# Reading a minibinder interface, side chain by side chain

Let's begin with a tryptophan. It sits in a helical stretch of our target, a lipocalin-like domain-containing protein from Bacteroidota, and together with a nearby tyrosine it offers an aromatic surface to the fourth helix of a 73-residue minibinder.

Here is the target: MKTICTLLLSAMALASCQQKTNSTDTSDNQLIGTWKLVSSKVITKGDTSETFPVPNREMIKMFTDKEFAFFNHNIRATSKDSTVFSAGSGTYELKGEEYTEHLTYCNYREWENHDFHFKLKLKNDTLIQTGVEKIDSLGIDQEIIEIYVKK

And here is the starting binder: LPSLWERVLRFLRNNPKLQERYAGAEAHVREIADEIQAAGGTDDEIDEAVNEAARTDPELFDLLVLYDRAENR

The two are predicted to dock like this:
């Protein structure tokens, strides 16, 4: 004789999940500030390059309520590291996860006056930017995956 | 992470229109790498020589700026 124990499963499993319903307002509030790049990948025709971290290299991205800027430079001047200083700025729009950059100024001029459409995921102090960057005049057509943490 | 000179050459291989446009700079990077490797030198020494060469090679300097923008936003 084996007694089968009947367990009543509680219907509580779905009540613990709380979804944010005001992502646009939360994203605007949480996006403002300074962010440090911690990981970057570039994918071209199925070939993935891990492009960050790089020793002695720092990239930051800054947001106001309407504008963005980025700065990318070696931390110490050395003979072996890239000597290039990259910077750019413009305006942005964020609707849910749909992020559009209007790049006005860039040290490489062929990026200027382009609109770039990305997906932007903000979770706690982590920002993930993904999407396709295409510059027809250069033949650039690449997927980017950038991960930032808030400074 | 590959050295700077290797990352720049990979960037060109993945972007054929740019590889054609920067063929002189690519050749210069490859000559530097071949010479230093034949002498038993390191990737760091190649990167140093590429940076130094860019001071007097405008096409190579422009390639380094383009690479930095394309892969480090």

Every structure here is computed, and each effect on binding reflects a model's assessment of the interface, with nothing measured. Each variant is made from the best design so far, which we'll call the incumbent, and is compared with it.

## 1. N51I and R69F

We start with N51I and R69F together, and the pair is predicted to be damaging. Binder Asn51, in helix 3, hydrogen-bonds to the backbone of target Ser79, Lys80 and Asp81. Isoleucine cannot, and rests against target Ser82 instead. In helix 4, Phe69 keeps the arginine's packing against target Phe70, Cys106, Tyr108 and Trp111, but loses its salt bridge to Glu133. Either mutation could be responsible.

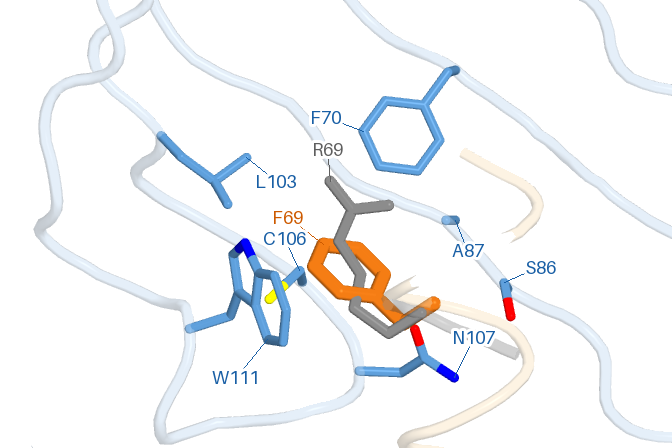
R69F, with the old side chain gray, the new one orange and target residues blue, including Phe70, Cys106 and Trp111. Only one of the repeated predictions is pictured each time, with dashes for its possible hydrogen bonds; only those that persist from model to model count as bonds in the text.

## 2. D62Y

D62Y comes out far behind in the prediction. Binder Asp62, in helix 4, only grazes target Tyr108, yet with tyrosine there the binder cannot be placed reliably. Perhaps the large ring has no room, but so light a contact does little to explain so large an effect.

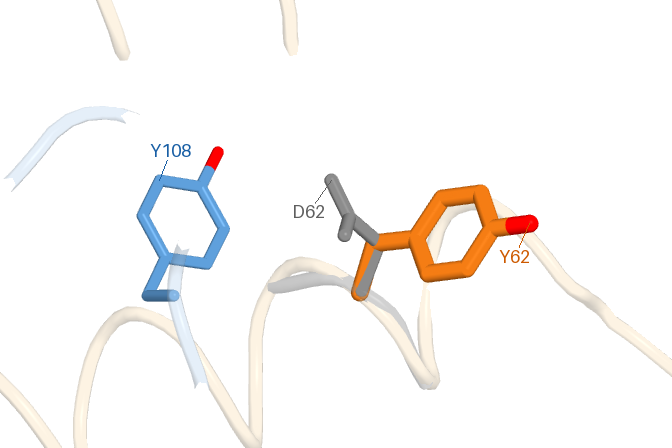
D62Y beside target Tyr108, with the variant laid onto the earlier design's pose.

## 3. L4Y

L4Y is predicted to be tolerated. Binder Leu4, in helix 1, lies against target Ser82, and tyrosine keeps that contact while adding a hydrogen bond. Elsewhere, binder Arg10 loses its bonds to target Asp47 and Thr48, and binder Asp68 its hydrogen bond to target Ser86. The gain and losses may cancel, and we keep leucine.

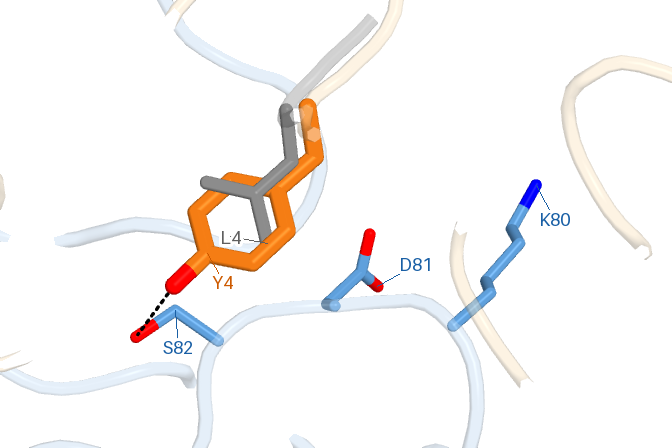
L4Y near target Lys80, Asp81 and Ser82.

## 4. E48A

Next is E48A, which is predicted to be advantageous. Binder Glu48, in helix 3, hydrogen-bonds to target Ser79 and touches both Ser79 and Lys80. Alanine simply rests against Ser79. Why might giving up a hydrogen bond help? Alanine favors a helix and has no flexible side chain to immobilize, which may outweigh that bond. This variant becomes the incumbent.

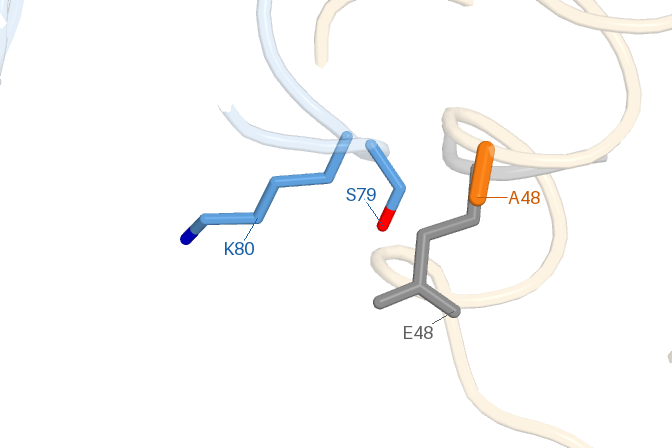
E48A beside target Ser79 and Lys80.

## 5. R69K

With R69K, the design comes out behind in the prediction. Like arginine, lysine lies against target Phe70, Cys106, Tyr108 and Trp111 and forms a salt bridge with Glu133. The visible loss is nearby, where binder Glu71 leaves target Val42. The contacts offer no clear explanation, but conserving the charge is evidently not enough.

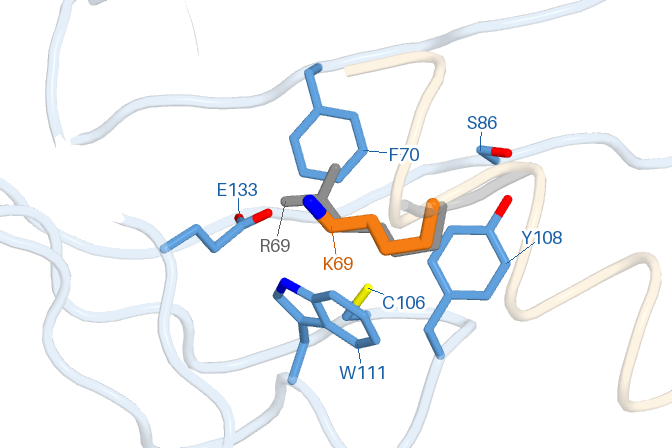
R69K among target Phe70, Cys106, Tyr108, Trp111 and Glu133.

## 6. A70G

A70G is predicted to be severely damaging. Binder Ala70, in helix 4, sits against target Trp111 while its backbone hydrogen-bonds to target Gln142. Glycine keeps the bond but loses the packing, and binder Asn51, Glu71 and Arg73 also shed contacts. That small methyl group probably does two jobs, covering the tryptophan and steadying a helix that glycine would loosen.

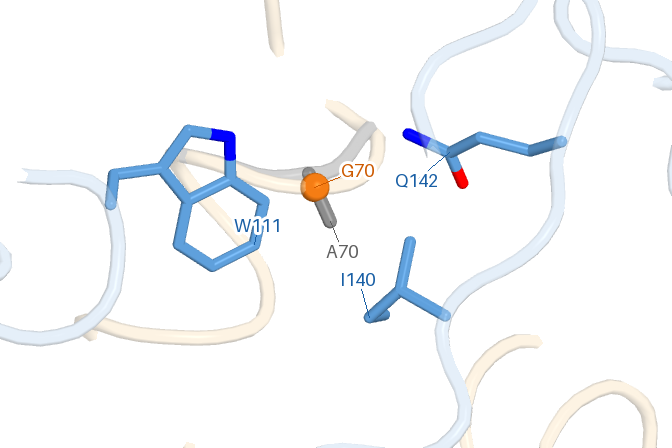
A70G with target Trp111, Ile140 and Gln142.

## 7. E71A and R73A

Together, E71A and R73A come out ahead in the prediction. Near the end of helix 4, Ala71 gives up the glutamate's contact with target Val42, stays against Thr51, and makes backbone hydrogen bonds to Ser40 and Thr51. At the binder's tip, Ala73 loses the arginine's salt bridges to target Glu133 and Glu146, but still touches Ile144 and bonds to Glu146 through the backbone. Between them, binder Asn72 gains contact with target Leu37.

Shorter side chains may let this end settle against the target's strands, though we cannot divide the credit. Both mutations are carried forward.

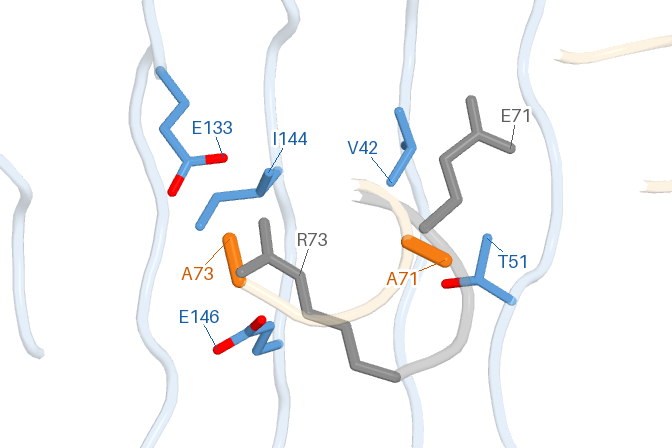
E71A and R73A near target Val42, Thr51, Glu133, Ile144 and Glu146, with the old binder laid onto the new pose.

## 8. A48S

A48S comes out level with the incumbent in the prediction. In the current pose, binder Ala48 touches target Ser79 and Lys80. Serine does the same and adds a hydrogen bond to Ser79. A bond at the surface competes with water, so small size may matter more here than polarity. Alanine stays.

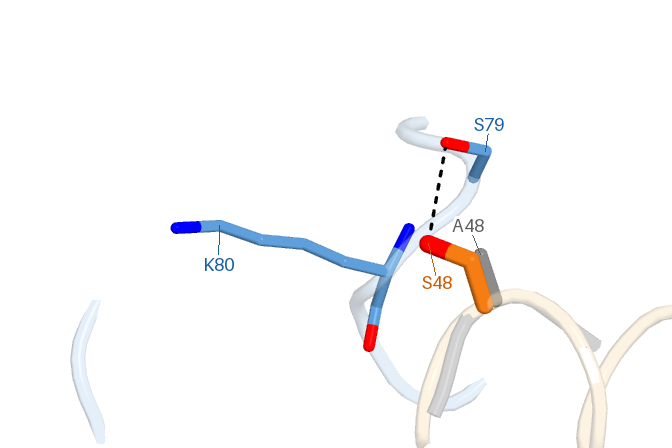
A48S next to target Ser79 and Lys80.

## 9. N72D

For N72D, the predicted effect is strongly damaging. Binder Asn72 closes helix 4 against target Leu37 and Met59, and the aspartate variant has no dependable docking arrangement. The two side chains are nearly the same shape, so the likely problem is the cost of taking a negative charge out of water beside nonpolar neighbors.

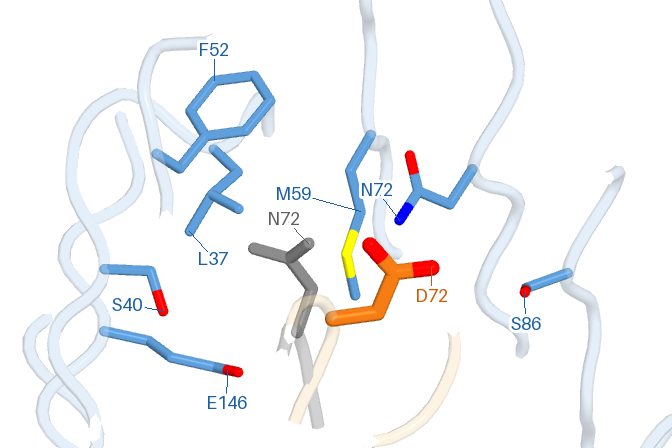
N72D, overlaid on the earlier design's pose, near target Leu37, Phe52, Met59 and Glu146.

## 10. L64M and R69E

Combining L64M and R69E leaves the design far behind in the prediction. In helix 4, binder Leu64 only brushes target Val84, whereas Arg69 lies among the target's aromatic rings. The variant's placement is too uncertain to give us new contacts. A carboxylate among those rings, near target Glu133, is a plausible culprit, but the methionine could contribute.

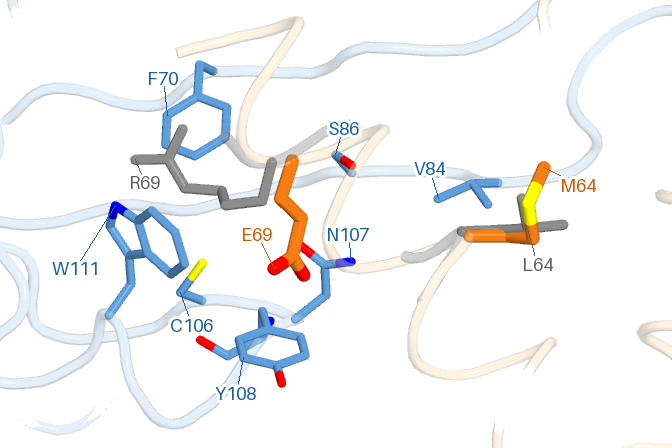
L64M and R69E, overlaid on the earlier design's pose, with target Phe70, Val84, Tyr108 and Trp111.

## 11. L66F

Now L66F, which is predicted to be tolerated. Binder Leu66, in helix 4, meets target Tyr108 and Trp111, and phenylalanine extends that reach to Leu138 and Ile140. Some neighbors gain contacts too, but binder Leu18 loses target Leu138, and binder Arg69 loses target Tyr108. The ring seems to redistribute packing without improving it, so we keep leucine.

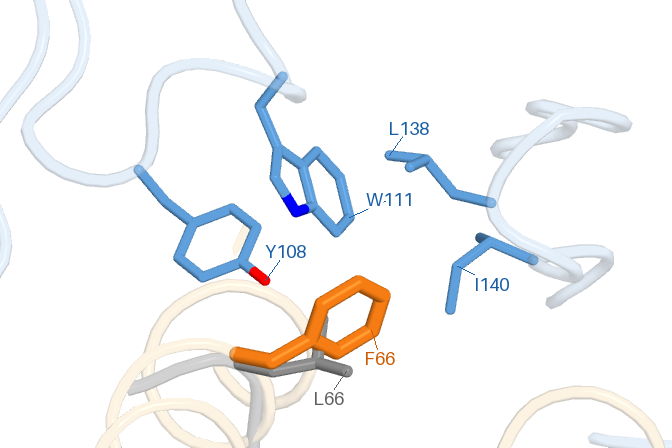
L66F among target Tyr108, Trp111, Leu138 and Ile140.

## 12. N51K and L64F

The variant with N51K and L64F comes out behind in the prediction. Binder Lys51 trades the asparagine's hydrogen bonds to target Ser79, Lys80 and Asp81 for a backbone bond to Ser82, and binder Asp44 and Asp47 lose touch with target Lys80. Binder Phe64, like leucine, hardly reaches target Val84. Suspicion falls on the disturbed loop contacts, though neither mutation is tested alone.

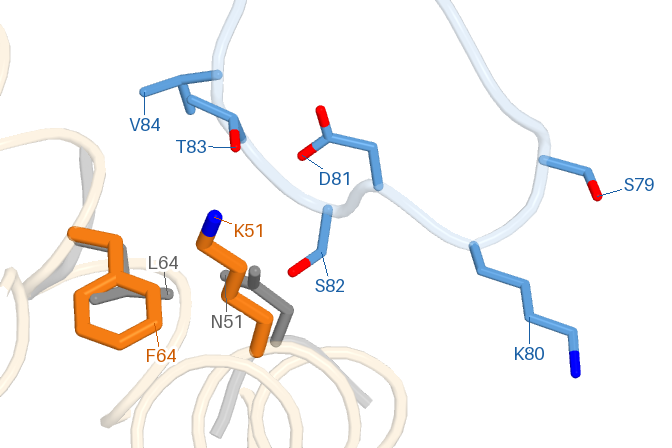
N51K and L64F along the target loop from Ser79 to Val84.

## 13. R10Q and A73L

R10Q with A73L is predicted to be highly damaging. Binder Arg10, in helix 1, forms a salt bridge with target Asp47 and hydrogen-bonds to Ser49 and the backbone of Thr48. Glutamine, shorter and neutral, finds no lasting partner. Binder Leu73 keeps the alanine's contacts and adds target Phe118, while binder Asn72 loses target Leu37. The cost could come from the lost polar anchor, a crowded tip, or both.

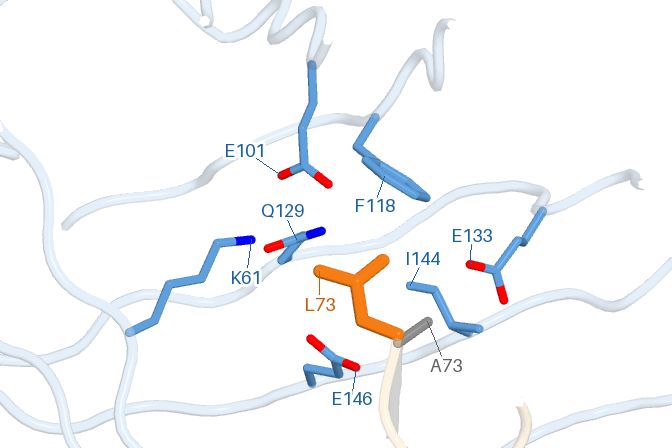
A73L with target residues including Phe118, Ile144 and Glu146.

## 14. A48E and V65D

A48E and V65D together come out far behind in the prediction. Binder Ala48 touches target Ser79 and Lys80, and binder Val65, in helix 4, nestles against target Val84 and Tyr108. No trustworthy pose emerges for the variant. We have already seen glutamate trail alanine at position 48, and placing a charge in the valine's nonpolar contact probably adds to the penalty.

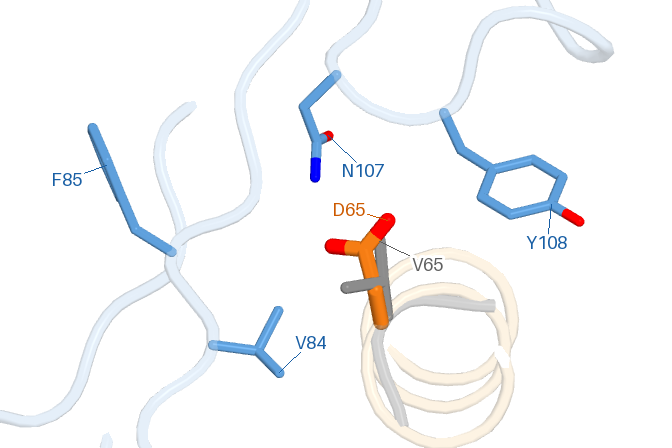
V65D, overlaid on the earlier design's pose, with target Val84, Phe85, Asn107 and Tyr108.

## 15. L64V and R69F

Pairing L64V with R69F is predicted to be damaging. Binder Val64 now makes fuller contact with target Val84, and binder Phe69 adds target Ser86 and Asn107 to the arginine's packing partners. At the tip, however, binder Asn72 loses target Leu37, and binder Ala73 loses its backbone bond to target Glu146. Extra local packing may come at the expense of the neighbors' fit, though we cannot assign that to one mutation.

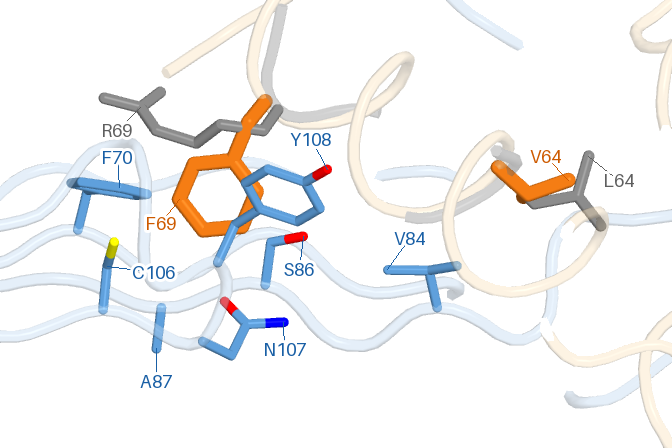
L64V and R69F with target Phe70, Val84, Ser86, Asn107 and Tyr108.

## 16. R69V

R69V comes out ahead in the prediction. Where arginine spreads across target Phe70, Cys106, Tyr108 and Trp111, valine touches just Cys106 and Trp111. Elsewhere, binder Phe11, Lys17 and Val65 gain contacts with target Ile140, Gly139 and Asn107, respectively. A compact, uncharged side chain may seat the helix better than a long or bulky one.

Notice that binder Ala73 loses its bond to target Glu146 here as well, so that loss alone is unlikely to explain the previous variant. Val69 joins the incumbent.

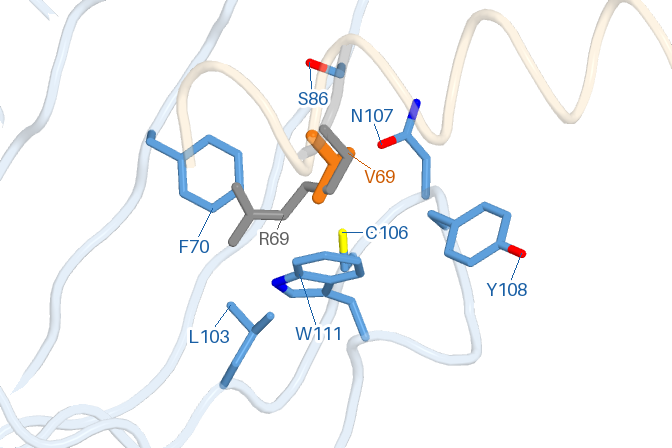
R69V among target Phe70, Cys106, Tyr108 and Trp111.

## 17. R21L and N72T

The prediction puts R21L with N72T far behind. Binder Arg21, in helix 2, hydrogen-bonds to target Tyr108 and pairs with Glu110, while binder Asn72 touches target Leu37. With no reliable structure for the variant complex, we can only reason from chemistry. Leucine cannot replace the arginine's polar bonds, and branched threonine may fit the helix end poorly.

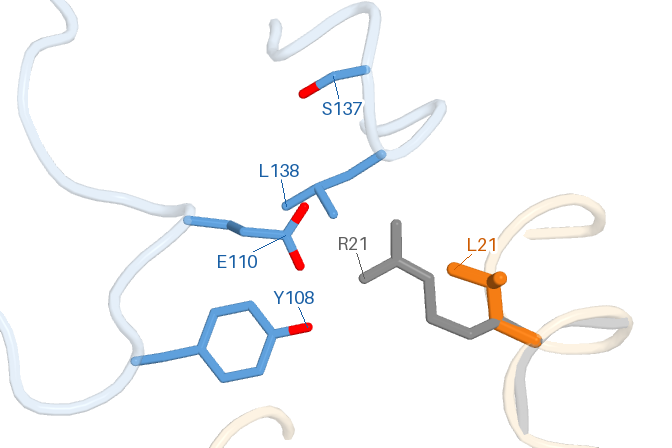
R21L, overlaid on the earlier design's pose, near target Tyr108, Glu110, Ser137 and Leu138.

## 18. D62N

D62N is predicted to be tolerated. In this incumbent, binder Asp62 rests against target Tyr108, and asparagine touches it more lightly. Set beside the tyrosine variant, this suggests that size matters more than charge at position 62. Aspartate stays.

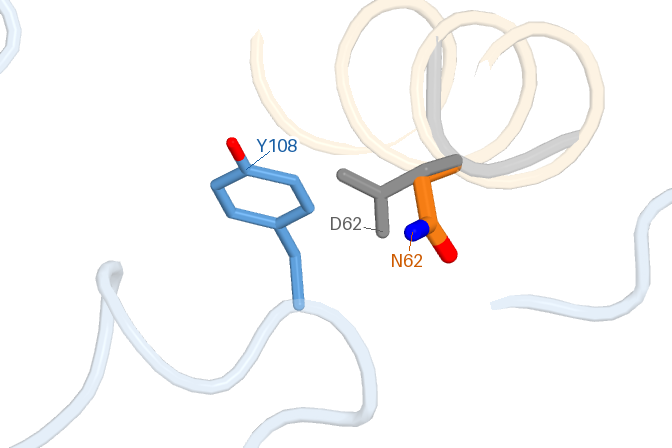
D62N beside target Tyr108.

## What this target wants

The best design overall is variant 16, which carries E48A, R69V, E71A and R73A and comes out far ahead of the start in the prediction.

Here is its sequence: LPSLWERVLRFLRNNPKLQERYAGAEAHVREIADEIQAAGGTDDEIDAAVNEAARTDPELFDLLVLYDVAANA

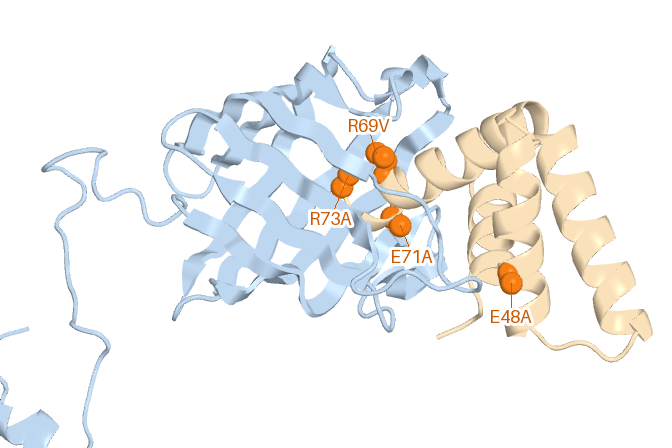
The whole final complex, with the target pale blue, the binder pale orange and the side chains that differ from the start as orange spheres.

So what do the predictions favor? At the center, they favor a nonpolar face on helix 4 against target Cys106, Tyr108 and Trp111. That means valine at binder positions 65 and 69, leucine or phenylalanine at 66, and alanine at 70. Beyond it they favor small, neutral side chains: alanines at 71 and 73, judged as a pair, asparagine at 72, and alanine or serine at 48.

Around that center, the favored designs keep their polar anchors. Binder Arg10 pairs with target Asp47, binder Arg21 with target Glu110, and binder Asn51 with the backbone of the target's Ser79 loop, although the evidence for each comes from double mutations. Binder Asp68 also holds a salt bridge to target Arg57, but is never varied.

The predictions disfavor glycine at binder position 70, tyrosine at 62, aspartate at 72 and lysine at 69. Paired mutations add less certain warnings against acids at 65 or 69 and phenylalanine at 69. On this target, extra contacts do not reliably improve predicted binding, and every gain comes from moving to smaller side chains that still touch the surface.